Target, the bacterial protein archease: MMKKKYEFINHTADVGIKVWGESLESLFENAAYSMFDILTELDKVKVKESLGVEIEGERTDELLADWLRNLLYKFNGEGYLLREFNIEKISKKGLKAKVGGEKLDLSRHTLRTEIKAVTYHGLEVKKTGQGYEAQIIFDI

Starting binder, a nanobody (VHH): QLQLVESGGGLVQAGGSLRLSCTASGSTYNMGWFRQGPGKEREFVAYILRGSGRTYYADSVKGRFTISRDNAKNTLYLQMNSLKSEDTAVYYCAAQPDILLPDAVWGKGTRVTVSS

Structure prediction before any mutation:
């Protein structure tokens, strides 16, 4: 049964989401999925390439922001639309992951909400009874 | 409901220019132009983001076509220069009606015919 990955939080000048995961890894994966689902119609994105991602960091909330910023740059700077996210390892030293997608092709893809930045505003990773949740605010 | 009305199409000789307009009945987010030539599928032409103003073009039109928008008038433009017979198509305006709504609204199109 598919669980809900995110929901919007009401904001006037920014877009906020709350994201859930049963593990820290799935929280990070769902956060990335949510960011790209905001950017584009993810069901129209094919996995044609796989990219490795390694990020150093100790604090979980900062690591989450850096993870999303790394992936946002792959879109804003390099034109990648990503739809598959696999956290291979997450620890006190950082994370290692594989992500999959393809280059933007506006004959097949639709761009939705432009995201300028992932902010630290209100950023919070909380452990819950059944896993983890986080609040993320995007500058649009 | 958001409605889009294209105008500016017509018959033009190869090498000529046309300017297409698309007037929206209300505020829009991202907007773009698409076209469908005879016996072809609809294809991307140009797109403009509301926030940054960043533009995108199909390779076939780069350097010849310019997309722009006037948000105060809710109007999208396509300046088409150095027209070729292969630019013959029905040109459609598409707009995202709201920042969080996923589906584009489409106009009825305006016909451009480039004679050689």

The site centred on an archease loop carrying three leucines (L104, L106 and L111), followed by R112, T113 and E114. In the starting design, binder F44 and Y56 lay against the leucines, while binder Y47 and N30 hydrogen-bonded to the loop's backbone. From CDR2, L49 and S52 met target E114, and R54 bonded to the backbone of target N76 in a helix. CDR3 reached target R112, T113 and I140, as well as F8 on a strand.

All structures and binding effects described here were inferred by computation, not observed in experiments. Numbering is sequential along each chain and follows no antibody scheme. Each candidate carried one binder substitution and was compared with the baseline, the best design up to that point.

L49→N, in CDR2, was predicted to be harmful. The leucine had rested against target E114, and with asparagine the binder could not be placed with confidence. A glutamate has a nonpolar stretch below its charged tip, which leucine probably covered better than a polar amide could. The starting design remained the baseline.

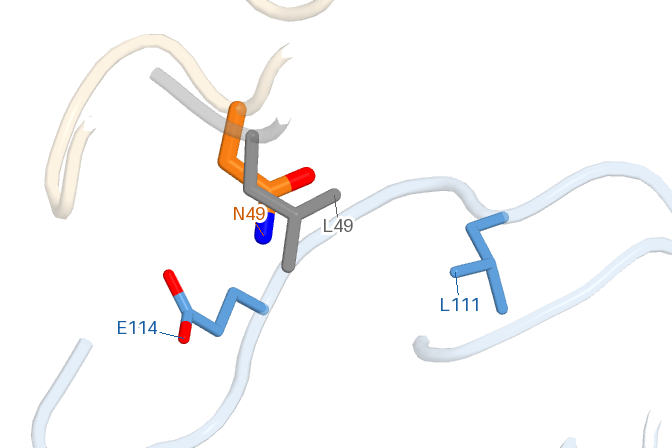
L49→N, with the old side chain in gray, the new one in orange, and target L111 and E114 in blue. Throughout, dashed lines are the polar contacts of just the one model drawn; the text counts only contacts that most of the models share.

Q96→V, near the start of CDR3, was predicted to be helpful and entered the baseline. Valine lay against target R112, as glutamine had. Elsewhere, binder N30 gained a hydrogen bond to the backbone of target L111, and binder Y47 settled against target L106 and L111, while binder I99 lost its backbone bond to target T113 and its contact with target I140. A compact nonpolar group may have suited the arginine's hydrocarbon stem and let the loop sit closer.

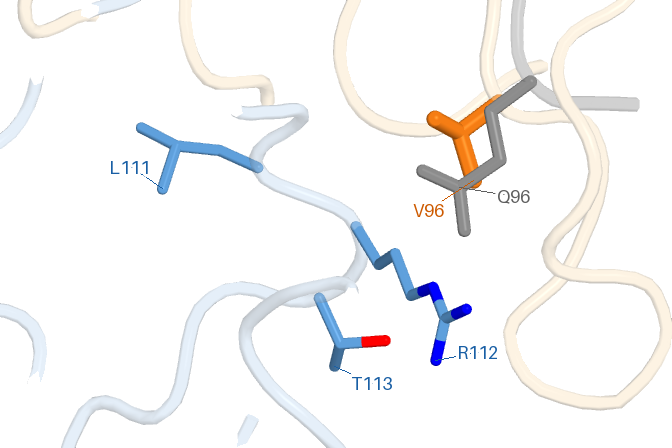
Q96→V beside target L111, R112 and T113.

For S52→H, in CDR2, the predicted effect was very harmful. Serine had hydrogen-bonded to target E114 through both its backbone and its hydroxyl, whereas the histidine candidate had no reliable binding pose. The ring was probably too bulky to reproduce that close arrangement, and serine stayed.

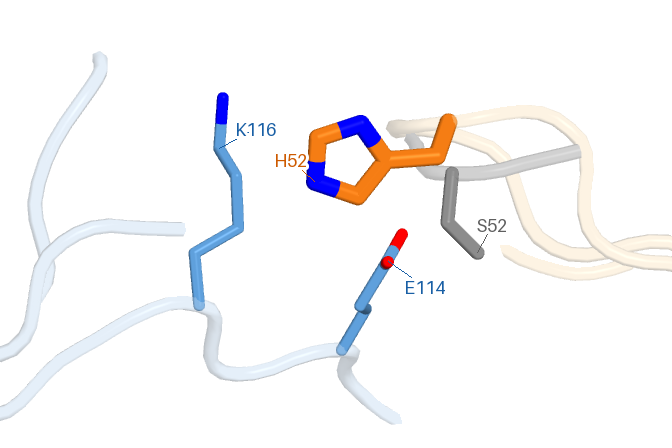
S52→H with target E114 and K116.

The CDR3 substitution L100→I was predicted to be harmless, with no real gain or loss. Isoleucine touched target F8 and H11 just as leucine did in the baseline, suggesting that this patch accepted either branching pattern in a nonpolar side chain of that size. Leucine was kept.

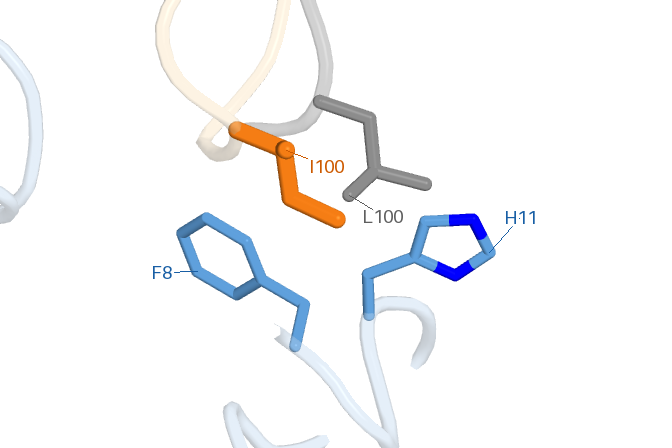
L100→I next to target F8 and H11.

Y56→I, at the far edge of CDR2, came out as very harmful in the prediction. Tyrosine had spanned target L104, L106 and L111, and without it no convincing complex emerged. Isoleucine is also hydrophobic, but it presumably lacked the reach and broad face needed to cover the leucine cluster.

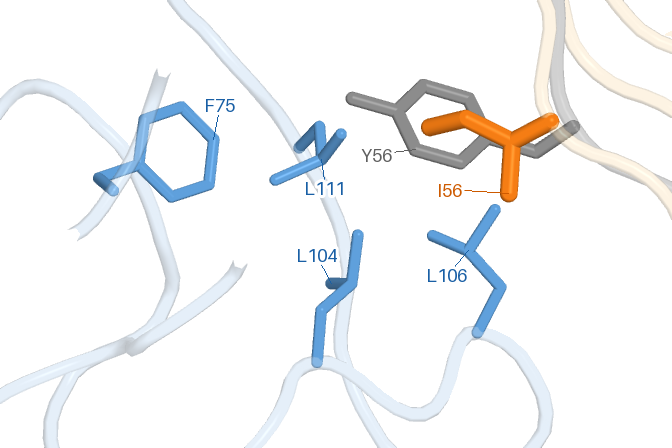
Y56→I among target F75, L104, L106 and L111.

In CDR3, D103→G was predicted to be helpful. Aspartate had made no lasting contact with the target, whereas the glycine backbone hydrogen-bonded to target E41. A backbone bond from binder G51 to target E114 was lost. Removing a negative charge near E41 may have eased repulsion, or glycine may have let the loop bend more comfortably. This candidate became the baseline.

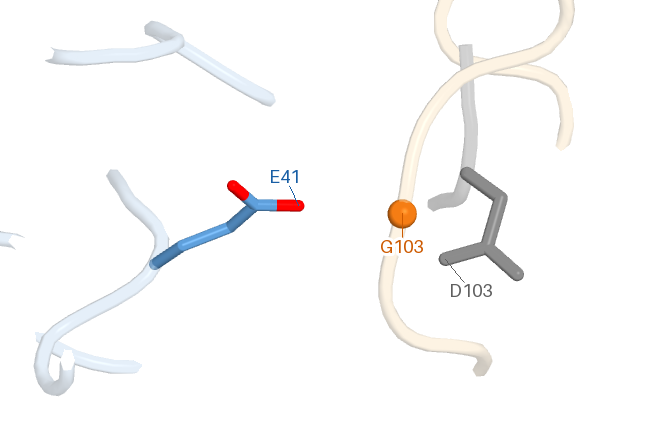
D103→G and target E41.

The prediction for N30→F, in CDR1, was that it would be severely harmful. Asparagine had hydrogen-bonded to the backbone of target L111 and R112, and the phenylalanine candidate could not be positioned reliably. A phenyl ring cannot make those bonds, and it may also have crowded the target loop.

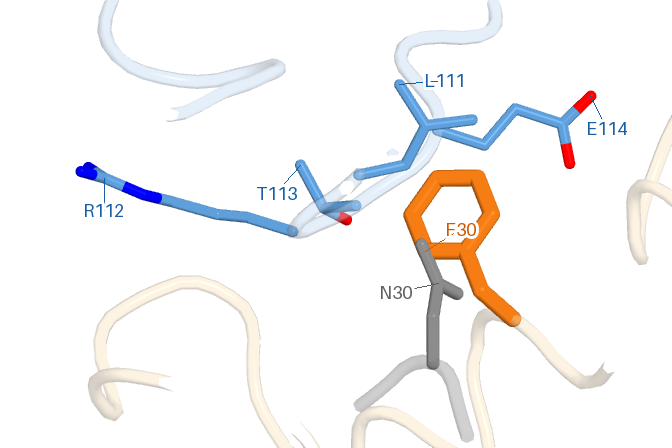
N30→F alongside target L111, R112, T113 and E114.

D98→E, in CDR3, was predicted to be harmless but brought no advantage, so it was not carried forward. Neither acid held a steady contact with the target. Binder G51 regained its backbone bond to target E114 while binder L100 lost touch with target H11, shifts that may have offset each other.

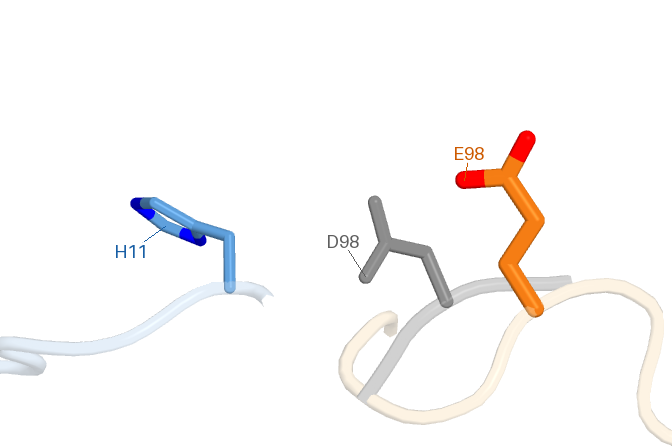
D98→E shown with target H11.

Back at position 96, V96→D was predicted to be very harmful. Valine's packing against target R112 gave way to a glancing contact with target L111. Binder I99 recovered its backbone bond to target T113, but binder G103 lost its bond to target E41. Although an acid might seem a natural partner for arginine, no salt bridge appeared. The position seemed to favor nonpolar contact with the arginine's stem.

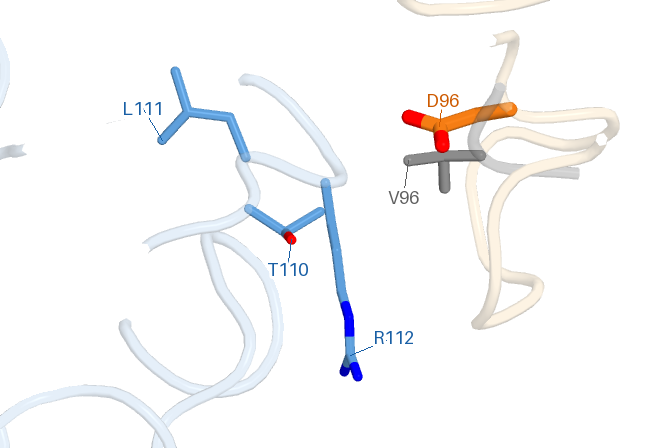
V96→D near target T110, L111 and R112.

S52→G had a strongly harmful predicted effect. Glycine kept neither the side-chain bond nor the backbone bond to target E114, and binder F44 also lost contact with target S107. Taken with the histidine result, this suggested that small size alone was not enough, and that the position needed a hydroxyl held close to the glutamate.

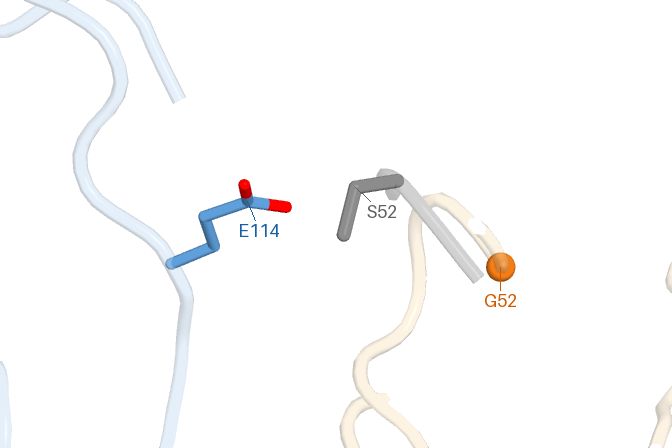
S52→G with target E114.

Where the framework leads into CDR2, Y47→I was predicted to be very harmful. Tyrosine had both lain against target L106 and L111 and hydrogen-bonded to the L111 backbone. With isoleucine, the binder's placement became uncertain. The shorter side chain offered nonpolar surface but no hydroxyl, so it probably could not fill both roles.

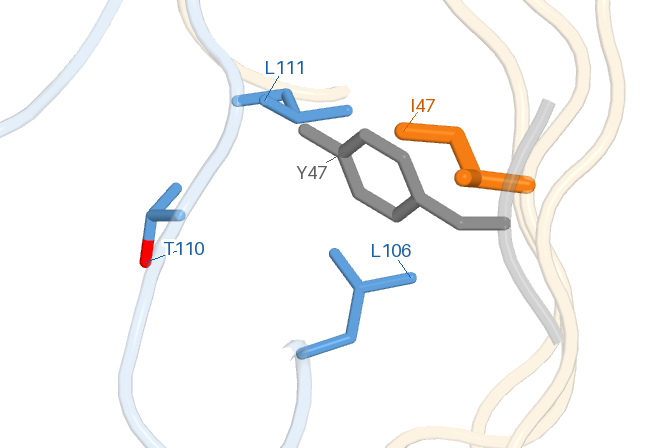
Y47→I beside target L106, T110 and L111.

P102→S, in CDR3, was helpful according to the prediction and joined the baseline. Proline had only grazed target E41 and R112, and serine only grazed R112, so the larger changes lay elsewhere. Binder L100 gained contact with target V15, binder L101 with target F8, and the binder G51 backbone bonded to target E114. In exchange, binder I99, L100 and G103 lost their respective contacts with target T113, H11 and E41. Releasing proline's constraint may have let CDR3 seat its leucines better on the target's strands.

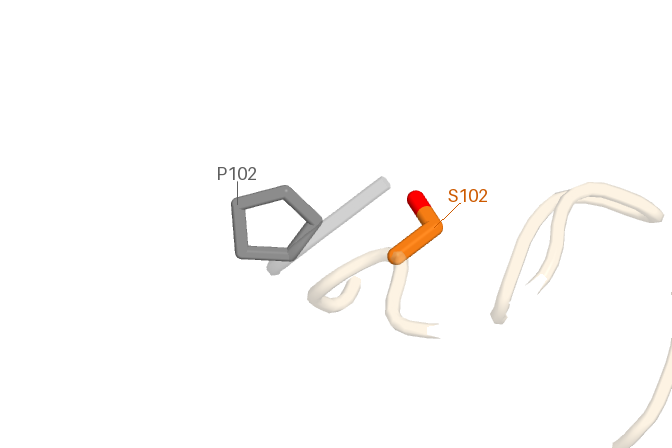
P102→S, with the old binder laid onto the new pose and no target residue near enough to draw.

N30→V was predicted to be highly harmful. In place of asparagine's hydrogen bonds to the backbone of target L111 and R112, there was no dependable pose at all. Valine is far smaller than phenylalanine yet fared similarly, which pointed to loss of the amide as the shared cause.

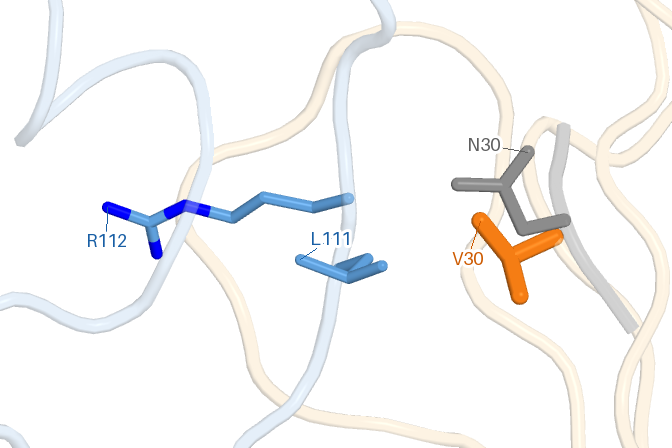
N30→V laid onto the earlier design's pose, with target L111 and R112.

With Y47→V, the predicted outcome was very harmful. The baseline tyrosine touched target L106 and bonded to the backbone of target L111, while the valine candidate gave no trustworthy arrangement of the two proteins. As with isoleucine, a short branched side chain apparently could not replace a long ring with a polar tip.

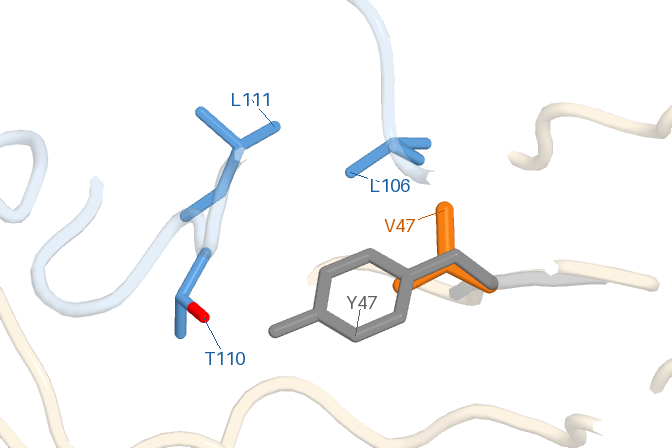
Y47→V laid onto the earlier design's pose, with target L106, T110 and L111.

In CDR2, G51→S was predicted to be harmless, leaving the candidate about level with the baseline. Serine preserved the backbone bond to target E114 and added a side-chain bond to the same residue. The extra bond brought no evident benefit, perhaps because binder S52 already engaged that glutamate. Glycine was retained.

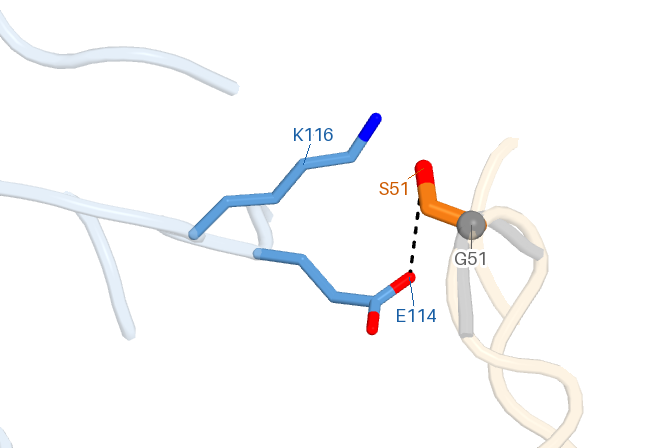
G51→S next to target E114 and K116.

Y56→I, repeated on the updated baseline, was again predicted to be very harmful. This time the contacts could be read: isoleucine reached target L106 but not L104 or L111. Binder Y47 picked up contact with target L111, while binder L49 lost it. The shrunken footprint supported the idea that tyrosine's breadth mattered here.

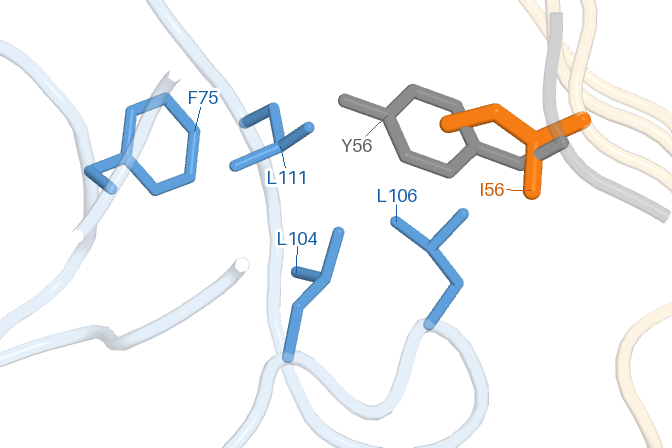
Y56→I with target F75, L104, L106 and L111.

The CDR1 substitution Y29→R was predicted to be helpful and was carried forward. Tyrosine had lightly brushed target R112, T113 and I140, and arginine brushed only R112 and T113. These contacts did not explain the gain. A flexible, charged side chain may simply have suited the rim of the interface better than an aromatic ring.

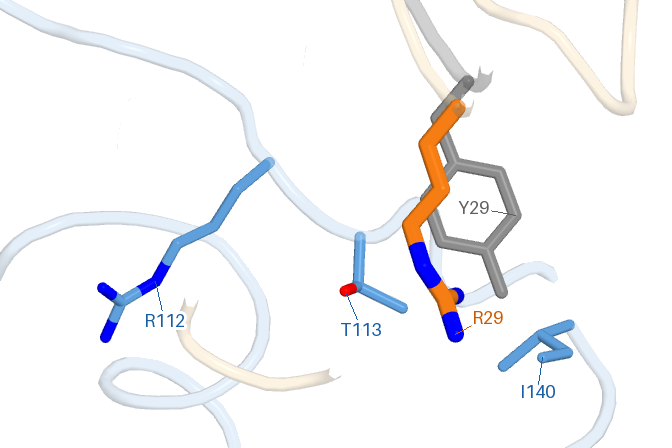
Y29→R near target R112, T113 and I140.

For S102→A, the predicted effect was harmless and essentially neutral, so serine stayed. Both residues made only marginal contact with target R112. The hydroxyl therefore seemed dispensable, consistent with the earlier gain at this position having come from the removal of proline.

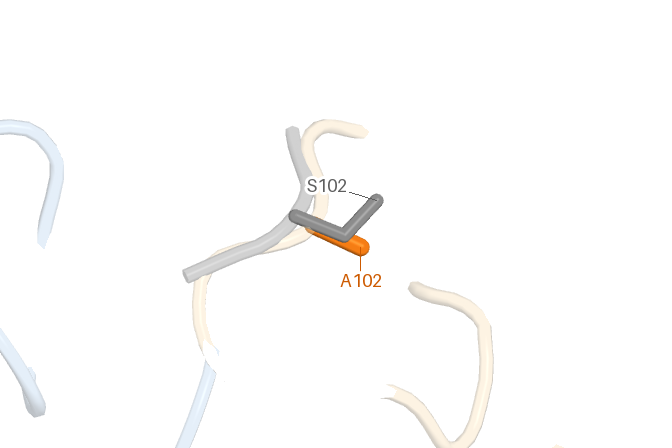
S102→A, with no target residue close enough to be drawn.

The best design overall combined Y29→R, Q96→V, P102→S and D103→G. It was predicted to be far better than the start, and its interface was modelled with confidence.

Final sequence: QLQLVESGGGLVQAGGSLRLSCTASGSTRNMGWFRQGPGKEREFVAYILRGSGRTYYADSVKGRFTISRDNAKNTLYLQMNSLKSEDTAVYYCAAVPDILLSGAVWGKGTRVTVSS

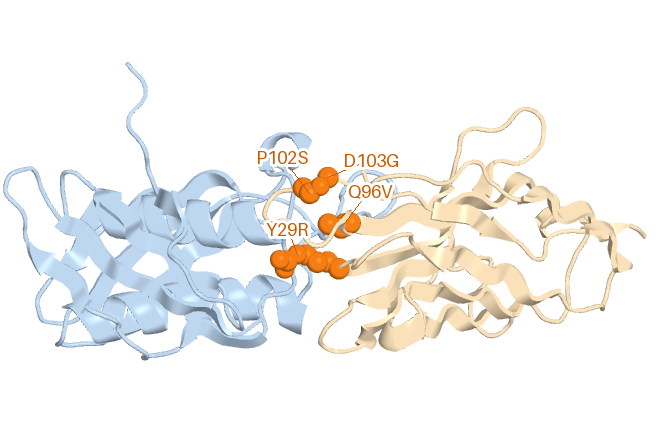
The final complex, with archease in pale blue, the binder in pale orange and the side chains that differ from the start as orange spheres.

Taken together, the predictions favored a binder that met the target loop from L104 to E114 with both broad packing and well-placed hydrogen bonds. Binder Y56 covered the leucine cluster, and binder Y47 combined contact with target L106 and a bond to the loop's backbone. Binder N30 supplied a small amide for that same backbone. At target E114, the preferred partners were a small hydroxyl at binder position 52 and a nonpolar leucine at 49. Binder F44 and R54 also contacted the target in the final design, but no substitution tested them.

In CDR3, the predictions favored a compact nonpolar residue at 96 against target R112, leucine or isoleucine at 100 against target F8, serine or alanine over proline at 102, and glycine over aspartate at 103. Binder L101, never varied, ended up against target F8 and R112. Near the rim, arginine was preferred to tyrosine at binder position 29, while conservative changes at 51 and 98 made little difference. The binder changes to avoid, by these predictions, were short aliphatic replacements for Y47 or Y56, nonpolar residues at 30, asparagine at 49, either added bulk or a missing hydroxyl at 52, and aspartate at 96.